Substitutions in a nanobody designed against a HEAT repeat domain-containing protein from Chloroflexota

Target sequence: MRDPLEIWLQRLRDPDSATRRQAIRQIELIGDTRALGALASLFALDPDLEIRKLAQSVGKAIYQAAERRRANERLAAPPSDPRLKRS

Starting nanobody, numbered sequentially along the chain: QVQLVESGGGLVQSGDSLRLSCTASGRTSILQLMGWYRQAPGKRRELVADITRDGSATYADSVKGRFTISRDNTKDTVYLQMNSLKPEDTAVYYCNAADLRSFTTYWGKGTQVTVSS

Computed backbone of the complex, before any changes:
């Protein structure tokens, strides 16, 4: 059984830029950090400027969401008392 | 500011092995991804292999089973062990590193690998 992410990662190498765009959008929906290397490669090397920009924006979003999840796990504190400031 | 320096390239015979090294200096703690690309004359630069800080590796299909990437985070160095070399592997090999927070990438100057038959 194939991992859906692997299908879209393969399509990032498609010669058709519309196919590469679709693959980046699907990777965005999946939101898995395993895609970050492939997105970085597209940003570095893709001949289509719009594909490079999209890869960058999607990659940054995936990375930032993962960082927020990790930060929240490190701050796993009980719900604050309303009388205390909480950010 | 990150600098990457490659070493280990050279001229070898078909079937031989080489080991490439790339050492990063500067703000290396931000480099989540390091790897190797290659460019043969008249061809586009292509990914060969990359590896995350925690050791997860990806390979191009053409090198799977022959090349192994590894990373020593205490030395900020990435290695590419290239076995069973073929003339088709002839290229300039470039080290690449990425800060995935900003999506900024850094390139080395490259090292030539030439495989004669």
């Amino acid at each position: 059984m194939r991992d859906p992410l692997e299908i879209w990662l393969q399509r990032l190498r498609d010669p058709d830029s519309a196919t590469r765009r679709q693959a980046i959008r699907q990777i965005e929906l999946i939101g898995d950090t395993r895609a970050l290397g492939a997105l970085a490669s597209l940003f570095a090397l893709d001949p289509d400027l719009e594909i490079r920009k999209l890869a960058q924006s999607v990659g940054k979003a995936i990375y930032q969401a993962a960082e927020r999840r990790r930060a929240n796990e490190r701050l796993a504190a009980p719900p604050s008392d309303p009388r205390l400031k909480r950010s | 500011q990150v600098q990457l320096v490659e070493s280990g390239g050279g001229l070898v015979q078909s079937g031989d092995s080489l080991r490439l090294s790339c050492t990063a200096s500067g703000r290396t703690s931000i480099l989540q991804l390091m790897g190797w690309y290659r460019q043969a004359p008249g061809k586009r630069r292509e990914l060969v292999a990359d590896i995350t800080r925690d050791g997860s590796a990806t390979y191009a299909d053409s090198v799977k089973g022959r090349f192994t990437i590894s990373r020593d985070n205490t030395k900020d160095t990435v290695y590419l062990q290239m076995n069973s070399l073929k003339p088709e592997d002839t290229a300039v090999y470039y080290c690449n590193a990425a800060d995935l927070r900003s999506f900024t990438t850094y390139w080395g100057k490259g090292t030539q690998v030439t495989v004669s038959s």

All structures and binding effects described here are computed, and none is measured.

1. T58N, in CDR2, leaves predicted binding about the same as that of the parent (the best design so far, here the starting nanobody). Neither threonine nor asparagine keeps a steady contact with the target, so exchanging these small polar residues probably matters little to the interface. Thr58 stays.

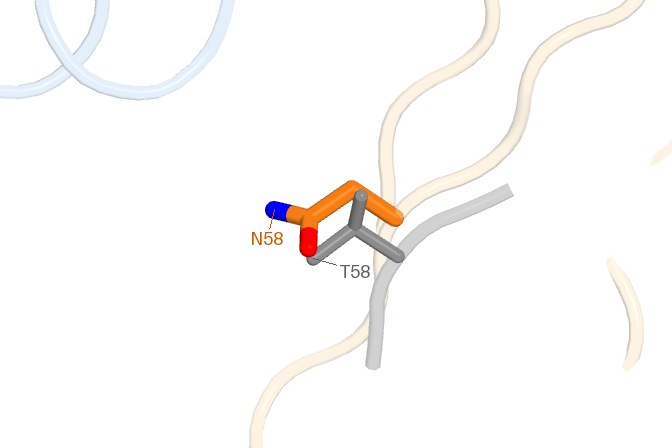
T58N, with no target residue close enough to draw; close-ups show the old side chain in gray, the new one in orange and target residues in blue. These views use one predicted model apiece and draw its polar contacts as dashes; only those that persist from model to model count as bonds in the text.

2. With F103W, in CDR3, the nanobody is predicted to bind more tightly. Phe103 lies against target Leu36, Leu39, Ala40, Phe43, Gln56, Gly59 and Lys60, and tryptophan keeps all of these except Leu36. The larger indole ring plausibly fills this mostly nonpolar site better, with the small Ala40 and Gly59 leaving it room. This variant becomes the parent.

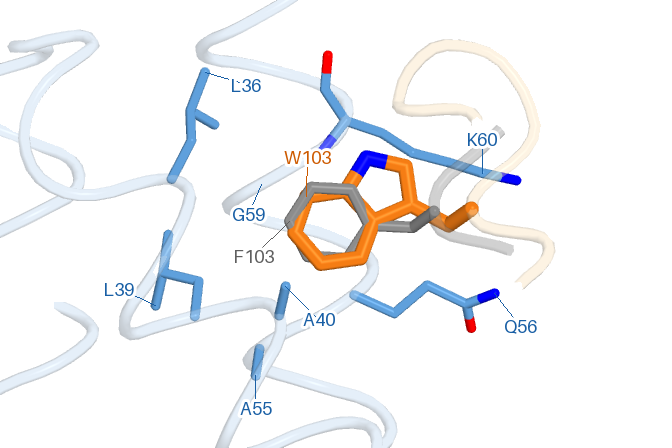
F103W among target Leu36, Leu39, Ala40, Gln56, Gly59 and Lys60.

3. The CDR3 variant L100I is expected to be a much weaker binder. Leu100 rests on target Leu36 and Tyr63, whereas the isoleucine variant cannot be placed reliably on the target. The residues are isomers, so shape is the likely cause: isoleucine branches next to the backbone and may crowd the loop. Leu100 is kept.

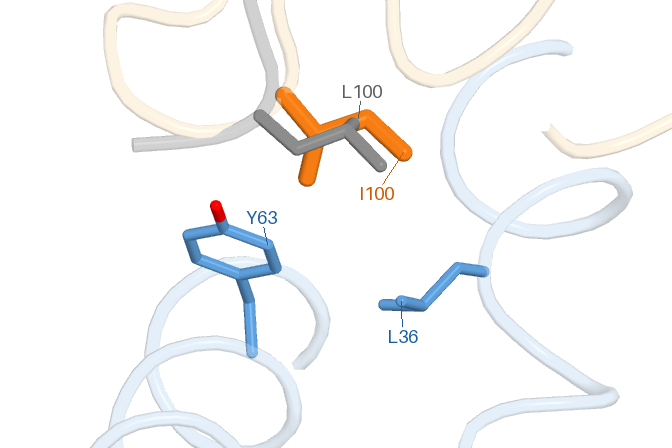
L100I beside target Leu36 and Tyr63.

4. L33V/W103Y/T105R gives a far poorer predicted binder, with no dependable bound arrangement. In the parent, Leu33 of CDR1 grazes target Gly37 and Ala40, and Thr105 of CDR3 grazes target Phe43. The substitutions shorten the first, put a charge on the second and replace Trp103 with a smaller, hydroxyl-bearing ring. Any of these could disturb a nonpolar surface, and the parent stands.

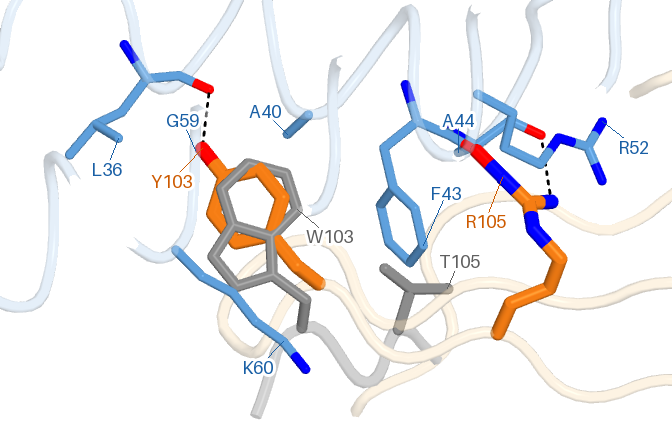
W103Y and T105R near target Leu36, Ala40, Phe43, Ala44, Gly59 and Lys60.

5. D50M, in CDR2, makes no clear difference to predicted binding. Methionine settles against target Gly37, which aspartate only brushes. Binder Leu33 also reaches target Leu36 and binder Lys64 forms a salt bridge with target Glu6, but binder Arg101 leaves target Tyr63. The gains and the loss may offset one another, and Asp50 remains.

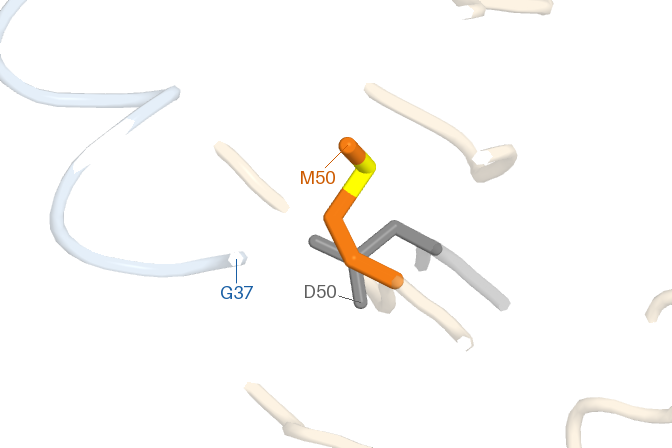
D50M next to target Gly37.

6. Predicted binding is essentially unchanged by S102N in CDR3. Serine and asparagine both make only glancing contact with target Gln56 and Lys60. The position appears to lie at the rim of the interface, where either polar side chain can be accommodated. The substitution is not carried forward.

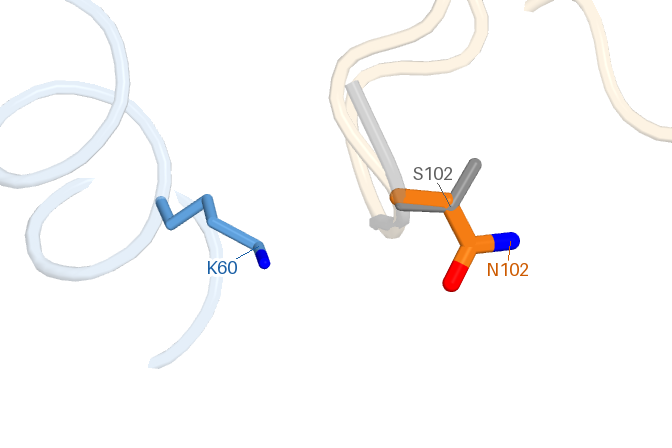
S102N near target Lys60.

7. W103A is predicted to bind far more weakly, and the model no longer settles on a bound position. Alanine's methyl group cannot span the surface that the indole covers, from target Leu39, Ala40 and Phe43 to Gln56, Gly59 and Lys60. Since this is the only substitution, the result marks Trp103 as a likely anchor, and it stays.

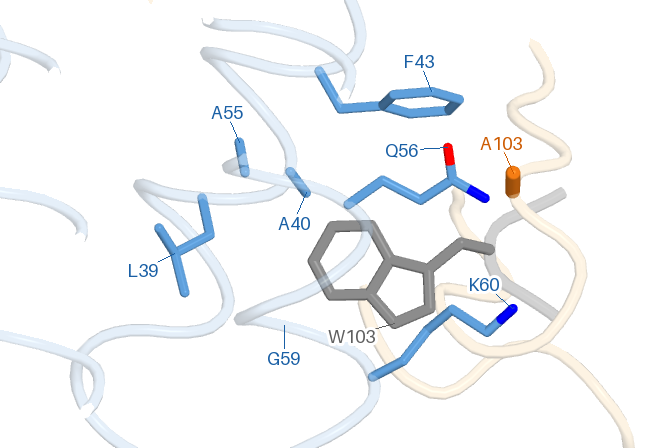
W103A among target Leu39, Ala40, Phe43, Gln56, Gly59 and Lys60.

8. For L33P/R101E/W103Y, predicted binding is much weaker, and the complex cannot be modelled with confidence. In the parent, Arg101 of CDR3 leans on target Tyr63 and forms a salt bridge with target Glu67, which a glutamate would be expected to repel. Proline may distort CDR1, and tyrosine again displaces the anchoring tryptophan. These effects cannot be separated, and none of the substitutions is kept.

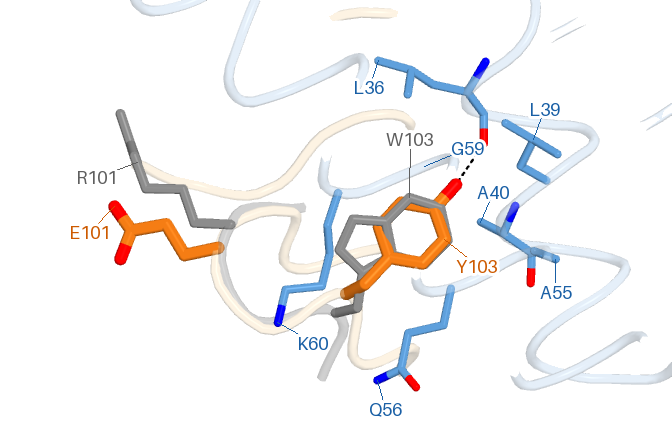
W103Y and R101E with target Leu36, Leu39, Ala40, Gln56, Gly59 and Lys60.

9. A98I, in CDR3, yields a better predicted binder. Ala98 has no steady target contact, while isoleucine just reaches target Ala40. In the framework, Trp107 gains contact with target Ala44 and Tyr37 loses its packing against target Ser41. So light a new contact hardly explains the result, and the added bulk may instead support the CDR3 loop. Ile98 joins Trp103 in the parent.

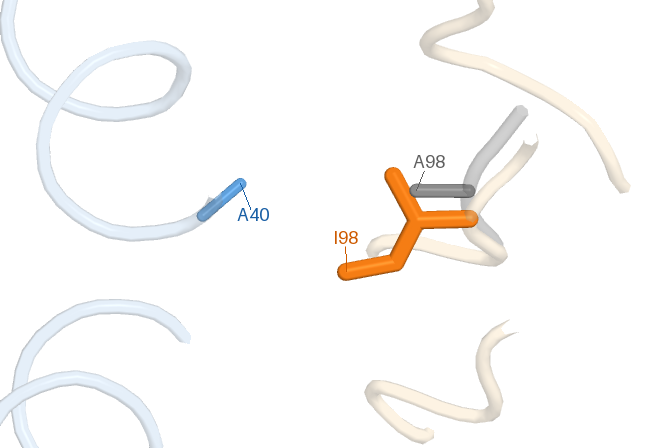
A98I beside target Ala40.

10. On this parent, the reversion W103F is predicted to bind much worse. Phenylalanine meets the same target residues as tryptophan, and binder Tyr37, Ile98 and Trp107 even gain packing against target Ser41, Ala40 and Leu45, respectively. The contacts therefore do not explain the loss. As in step 2, the larger ring may simply fill the site more completely, and Trp103 is retained.

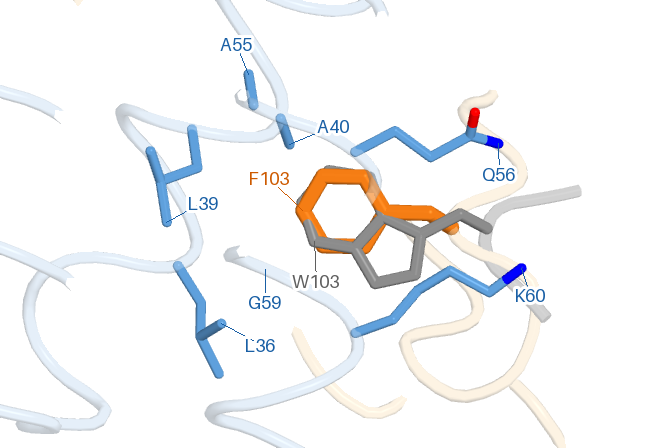
W103F among target Leu36, Leu39, Ala40, Gln56, Gly59 and Lys60.

11. T52Q/S102D/T105M is expected to be a stronger binder. In CDR2, Gln52 hydrogen-bonds to the backbone of target Thr33, where threonine had no steady contact. Met105 spreads across target Ala40, Phe43 and Ala44, a nonpolar patch suited to its long, flexible side chain. Asp102, like serine, only skims target Gln56 and Lys60, although its charge may complement the lysine. Binder Leu33 also gains packing against target Gly37, and binder Tyr37 and Leu47 against target Ser41. No substitution can be credited alone, and all three enter the parent.

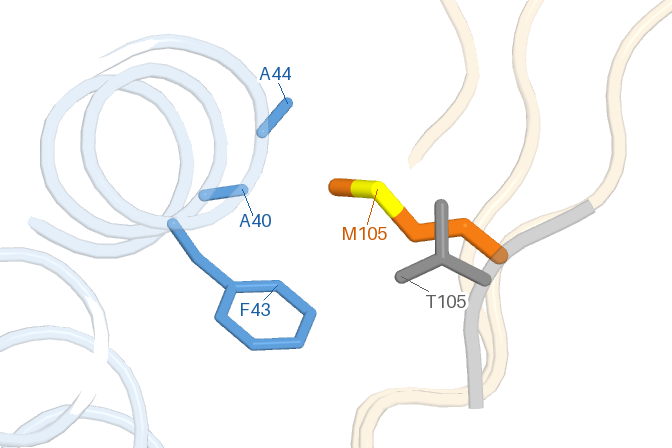
T105M with target Ala40, Phe43 and Ala44.

12. The L100F variant is predicted to bind about as well as the parent. Phenylalanine keeps leucine's contacts with target Leu36 and Tyr63. Binder Trp103 gains target Leu36, while binder Leu33, Tyr37 and Leu47 lose the packing acquired in step 11. Unlike isoleucine, both leucine and phenylalanine are unbranched at the beta carbon, which may be why this position accepts them. Leu100 stays.

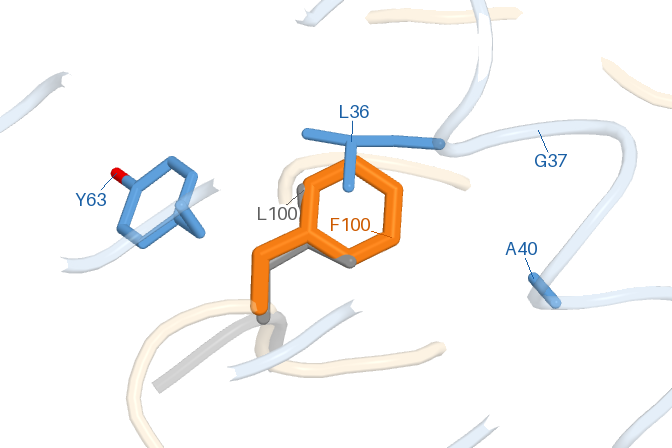
L100F near target Leu36, Gly37, Ala40 and Tyr63.

13. Predicted binding is stronger with T58M/R101I. Met58 lies against target Arg34, which neither threonine nor the asparagine of step 1 engages, probably because methionine has the length to reach it. Ile101 gives up arginine's packing against target Tyr63 and only brushes that residue and target Lys60. Binder Leu33 shifts from target Gly37 to Leu36, and binder Leu47 takes up Gly37. The share due to each substitution is unknown, and both pass into the parent.

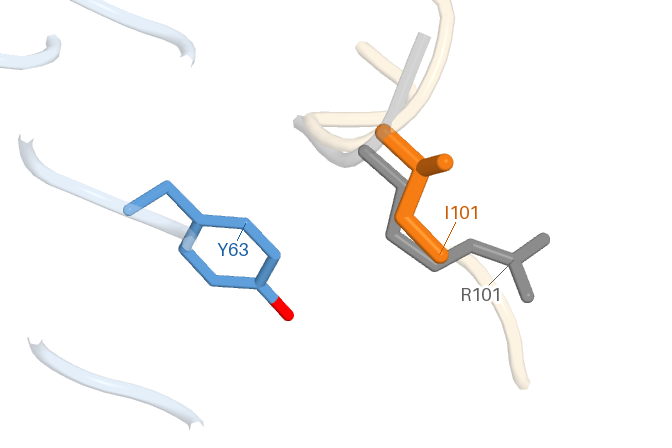
R101I beside target Tyr63.

14. L33V/L100F/I101V produces a much poorer predicted binder. The shorter Val33 loses target Leu36 and only grazes Gly37, Val101 has no steady contact, and Phe100 stays on target Tyr63. Binder Leu47 and Asp50 come away from target Gly37, and Leu47 from Ser41 too, despite a new hydrogen bond from binder Gln32 to Tyr63 and closer contact of Ile98 with Ala40. L100F alone is neutral in step 12, so the valines are suspects, though the parent has changed since then. The variant is dropped.

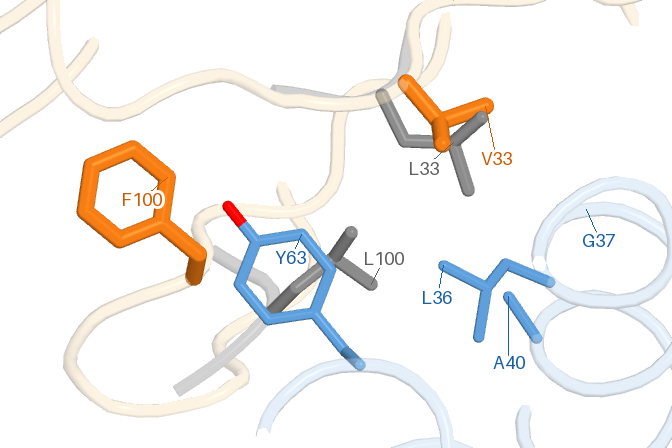
L100F and L33V near target Leu36, Gly37, Ala40 and Tyr63.

15. With I98F/L100P, the nanobody is predicted to bind far more weakly. Phe98 presses more fully against target Ala40, Pro100 keeps target Tyr63, and binder Arg44 and Gln52 add contacts with target Pro47 and Thr33, respectively. However, binder Leu33, Leu47 and Asp50 lose target Leu36, Ser41 and Gly37, in that order. A bulky ring and a rigid proline may together reshape CDR3 and tilt the nanobody. Neither is kept.

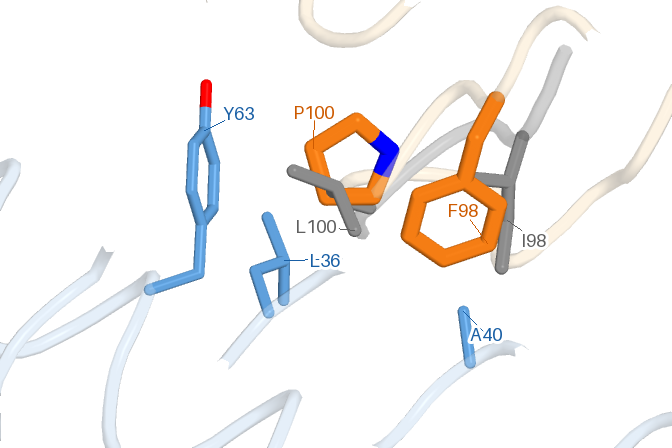
L100P and I98F near target Leu36, Ala40 and Tyr63.

16. L33I/I101G is expected to be a weaker binder. Ile33 preserves the contact with target Leu36, while Gly101 loses the light touch on target Lys60 and only skims Tyr63. Binder Met58 moves from target Arg34 to Gly37 and Ala38, binder Leu47 leaves Gly37, and binder Gln32 hydrogen-bonds to Tyr63. Glycine may loosen CDR3, or the branching of isoleucine may alter the fit of CDR1. The parent is unchanged.

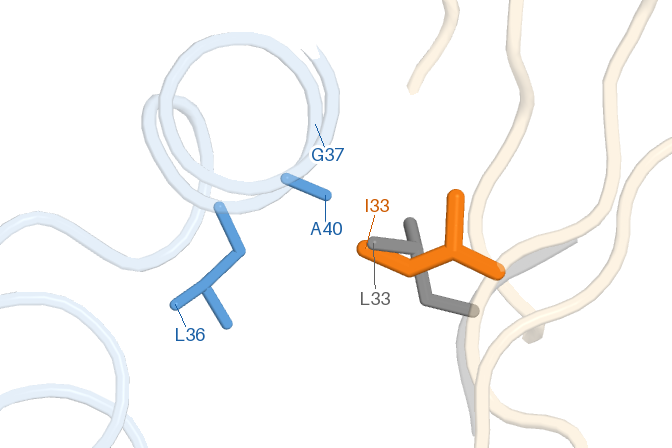
L33I near target Leu36, Gly37 and Ala40.

17. Q32W/L100F/D102N is predicted to bind much worse, although its local contacts look favorable. In CDR1, Trp32 adds target Leu36 to glutamine's contact with Tyr63, and Phe100 remains on Tyr63. Asn102 hydrogen-bonds to target Lys60 and, through a backbone interaction, to Gln56. Binder Ile98 and Trp103 also gain packing, but binder Leu33 loses target Leu36 and binder Leu47 loses target Gly37 and Ser41. Two enlarged side chains near Tyr63 may push the rest of the binding face away. The substitutions are discarded.

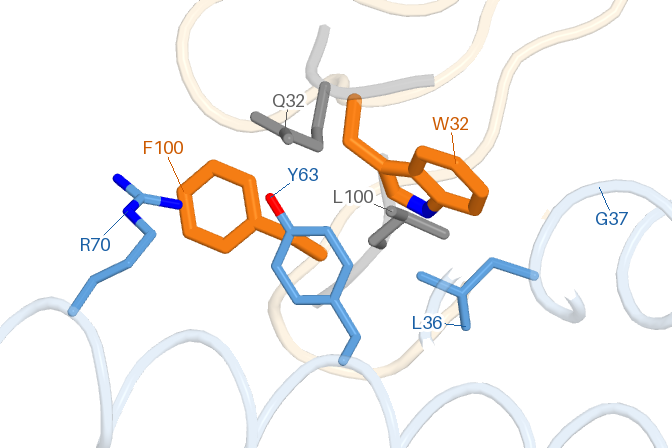
L100F and Q32W near target Leu36, Gly37 and Tyr63.

18. For I101T/W103F, predicted binding is far weaker. Thr101 sits more closely against target Tyr63 than isoleucine does, but Phe103 no longer reaches target Leu39. Binder Leu33 loses target Leu36, and binder Leu47 and Asp50 lose target Gly37, while binder Met58 and Ile98 gain contacts nearby. W103F alone causes a large predicted loss in step 10, making it the likelier cause here. The parent is retained.

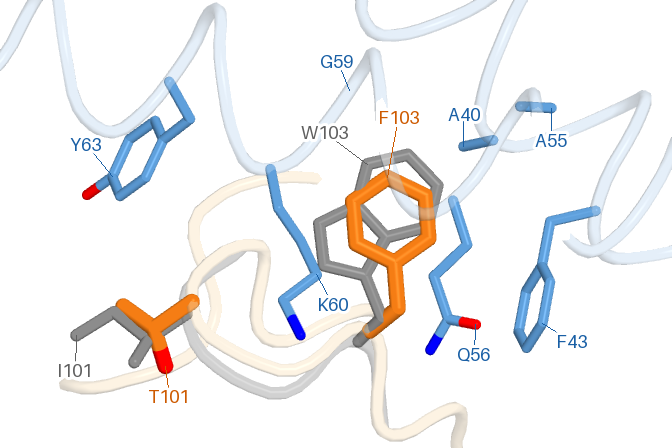
W103F and I101T with target Ala40, Phe43, Gln56, Gly59, Lys60 and Tyr63.

The best design overall comes from step 13 and carries T52Q/T58M/A98I/R101I/S102D/F103W/T105M. It is predicted to bind far better than the starting nanobody, with a confidently modelled interface.

Final sequence: QVQLVESGGGLVQSGDSLRLSCTASGRTSILQLMGWYRQAPGKRRELVADIQRDGSAMYADSVKGRFTISRDNTKDTVYLQMNSLKPEDTAVYYCNAIDLIDWTMYWGKGTQVTVSS

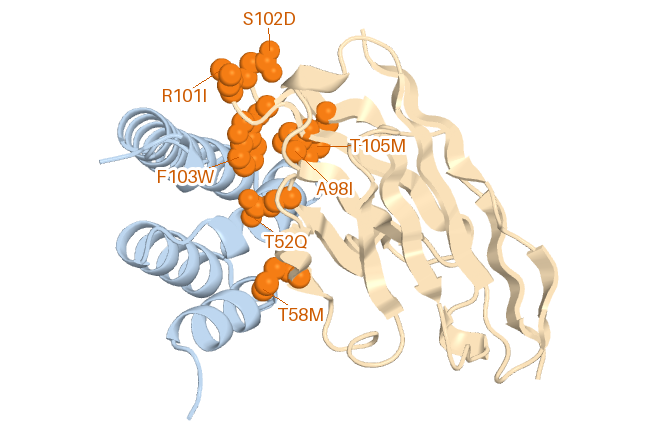
The final complex, with the target in pale blue, the binder in pale orange and side chains that differ from the start as orange spheres.

Against this target, the predictions favor above all a tryptophan at binder position 103, set between target Leu39, Ala40, Phe43, Gln56, Gly59 and Lys60. Around this anchor they favor nonpolar side chains: isoleucine at 98, methionine at 105 over target Ala40, Phe43 and Ala44, and leucine at 100 against target Tyr63, where phenylalanine alone is also tolerated. In CDR2, the longer Gln52 and Met58 reach the target's Thr33 backbone and Arg34, although they, like Ile101, Asp102 and Met105, are supported only as parts of combinations.

The predictions also favor preserving the rest of the binding face. Binder Gln32 and Leu33 meet target Tyr63 and Leu36, while binder Tyr37, Arg45, Leu47 and Asp50 cover target Gly37, Ser41 and Leu45. Binder Lys64 forms a salt bridge with target Glu6, though the like charge of binder Asp61 lies close by.

The clearest things to avoid are a smaller residue at 103 and isoleucine at 100. Every replacement of Leu33 belongs to a poorer predicted binder, as does every proline or glycine introduced into the loops, but always alongside other substitutions. New local contacts are not sufficient either, since several variants that gain them while loosening Leu33 and Leu47 are predicted to bind much more weakly.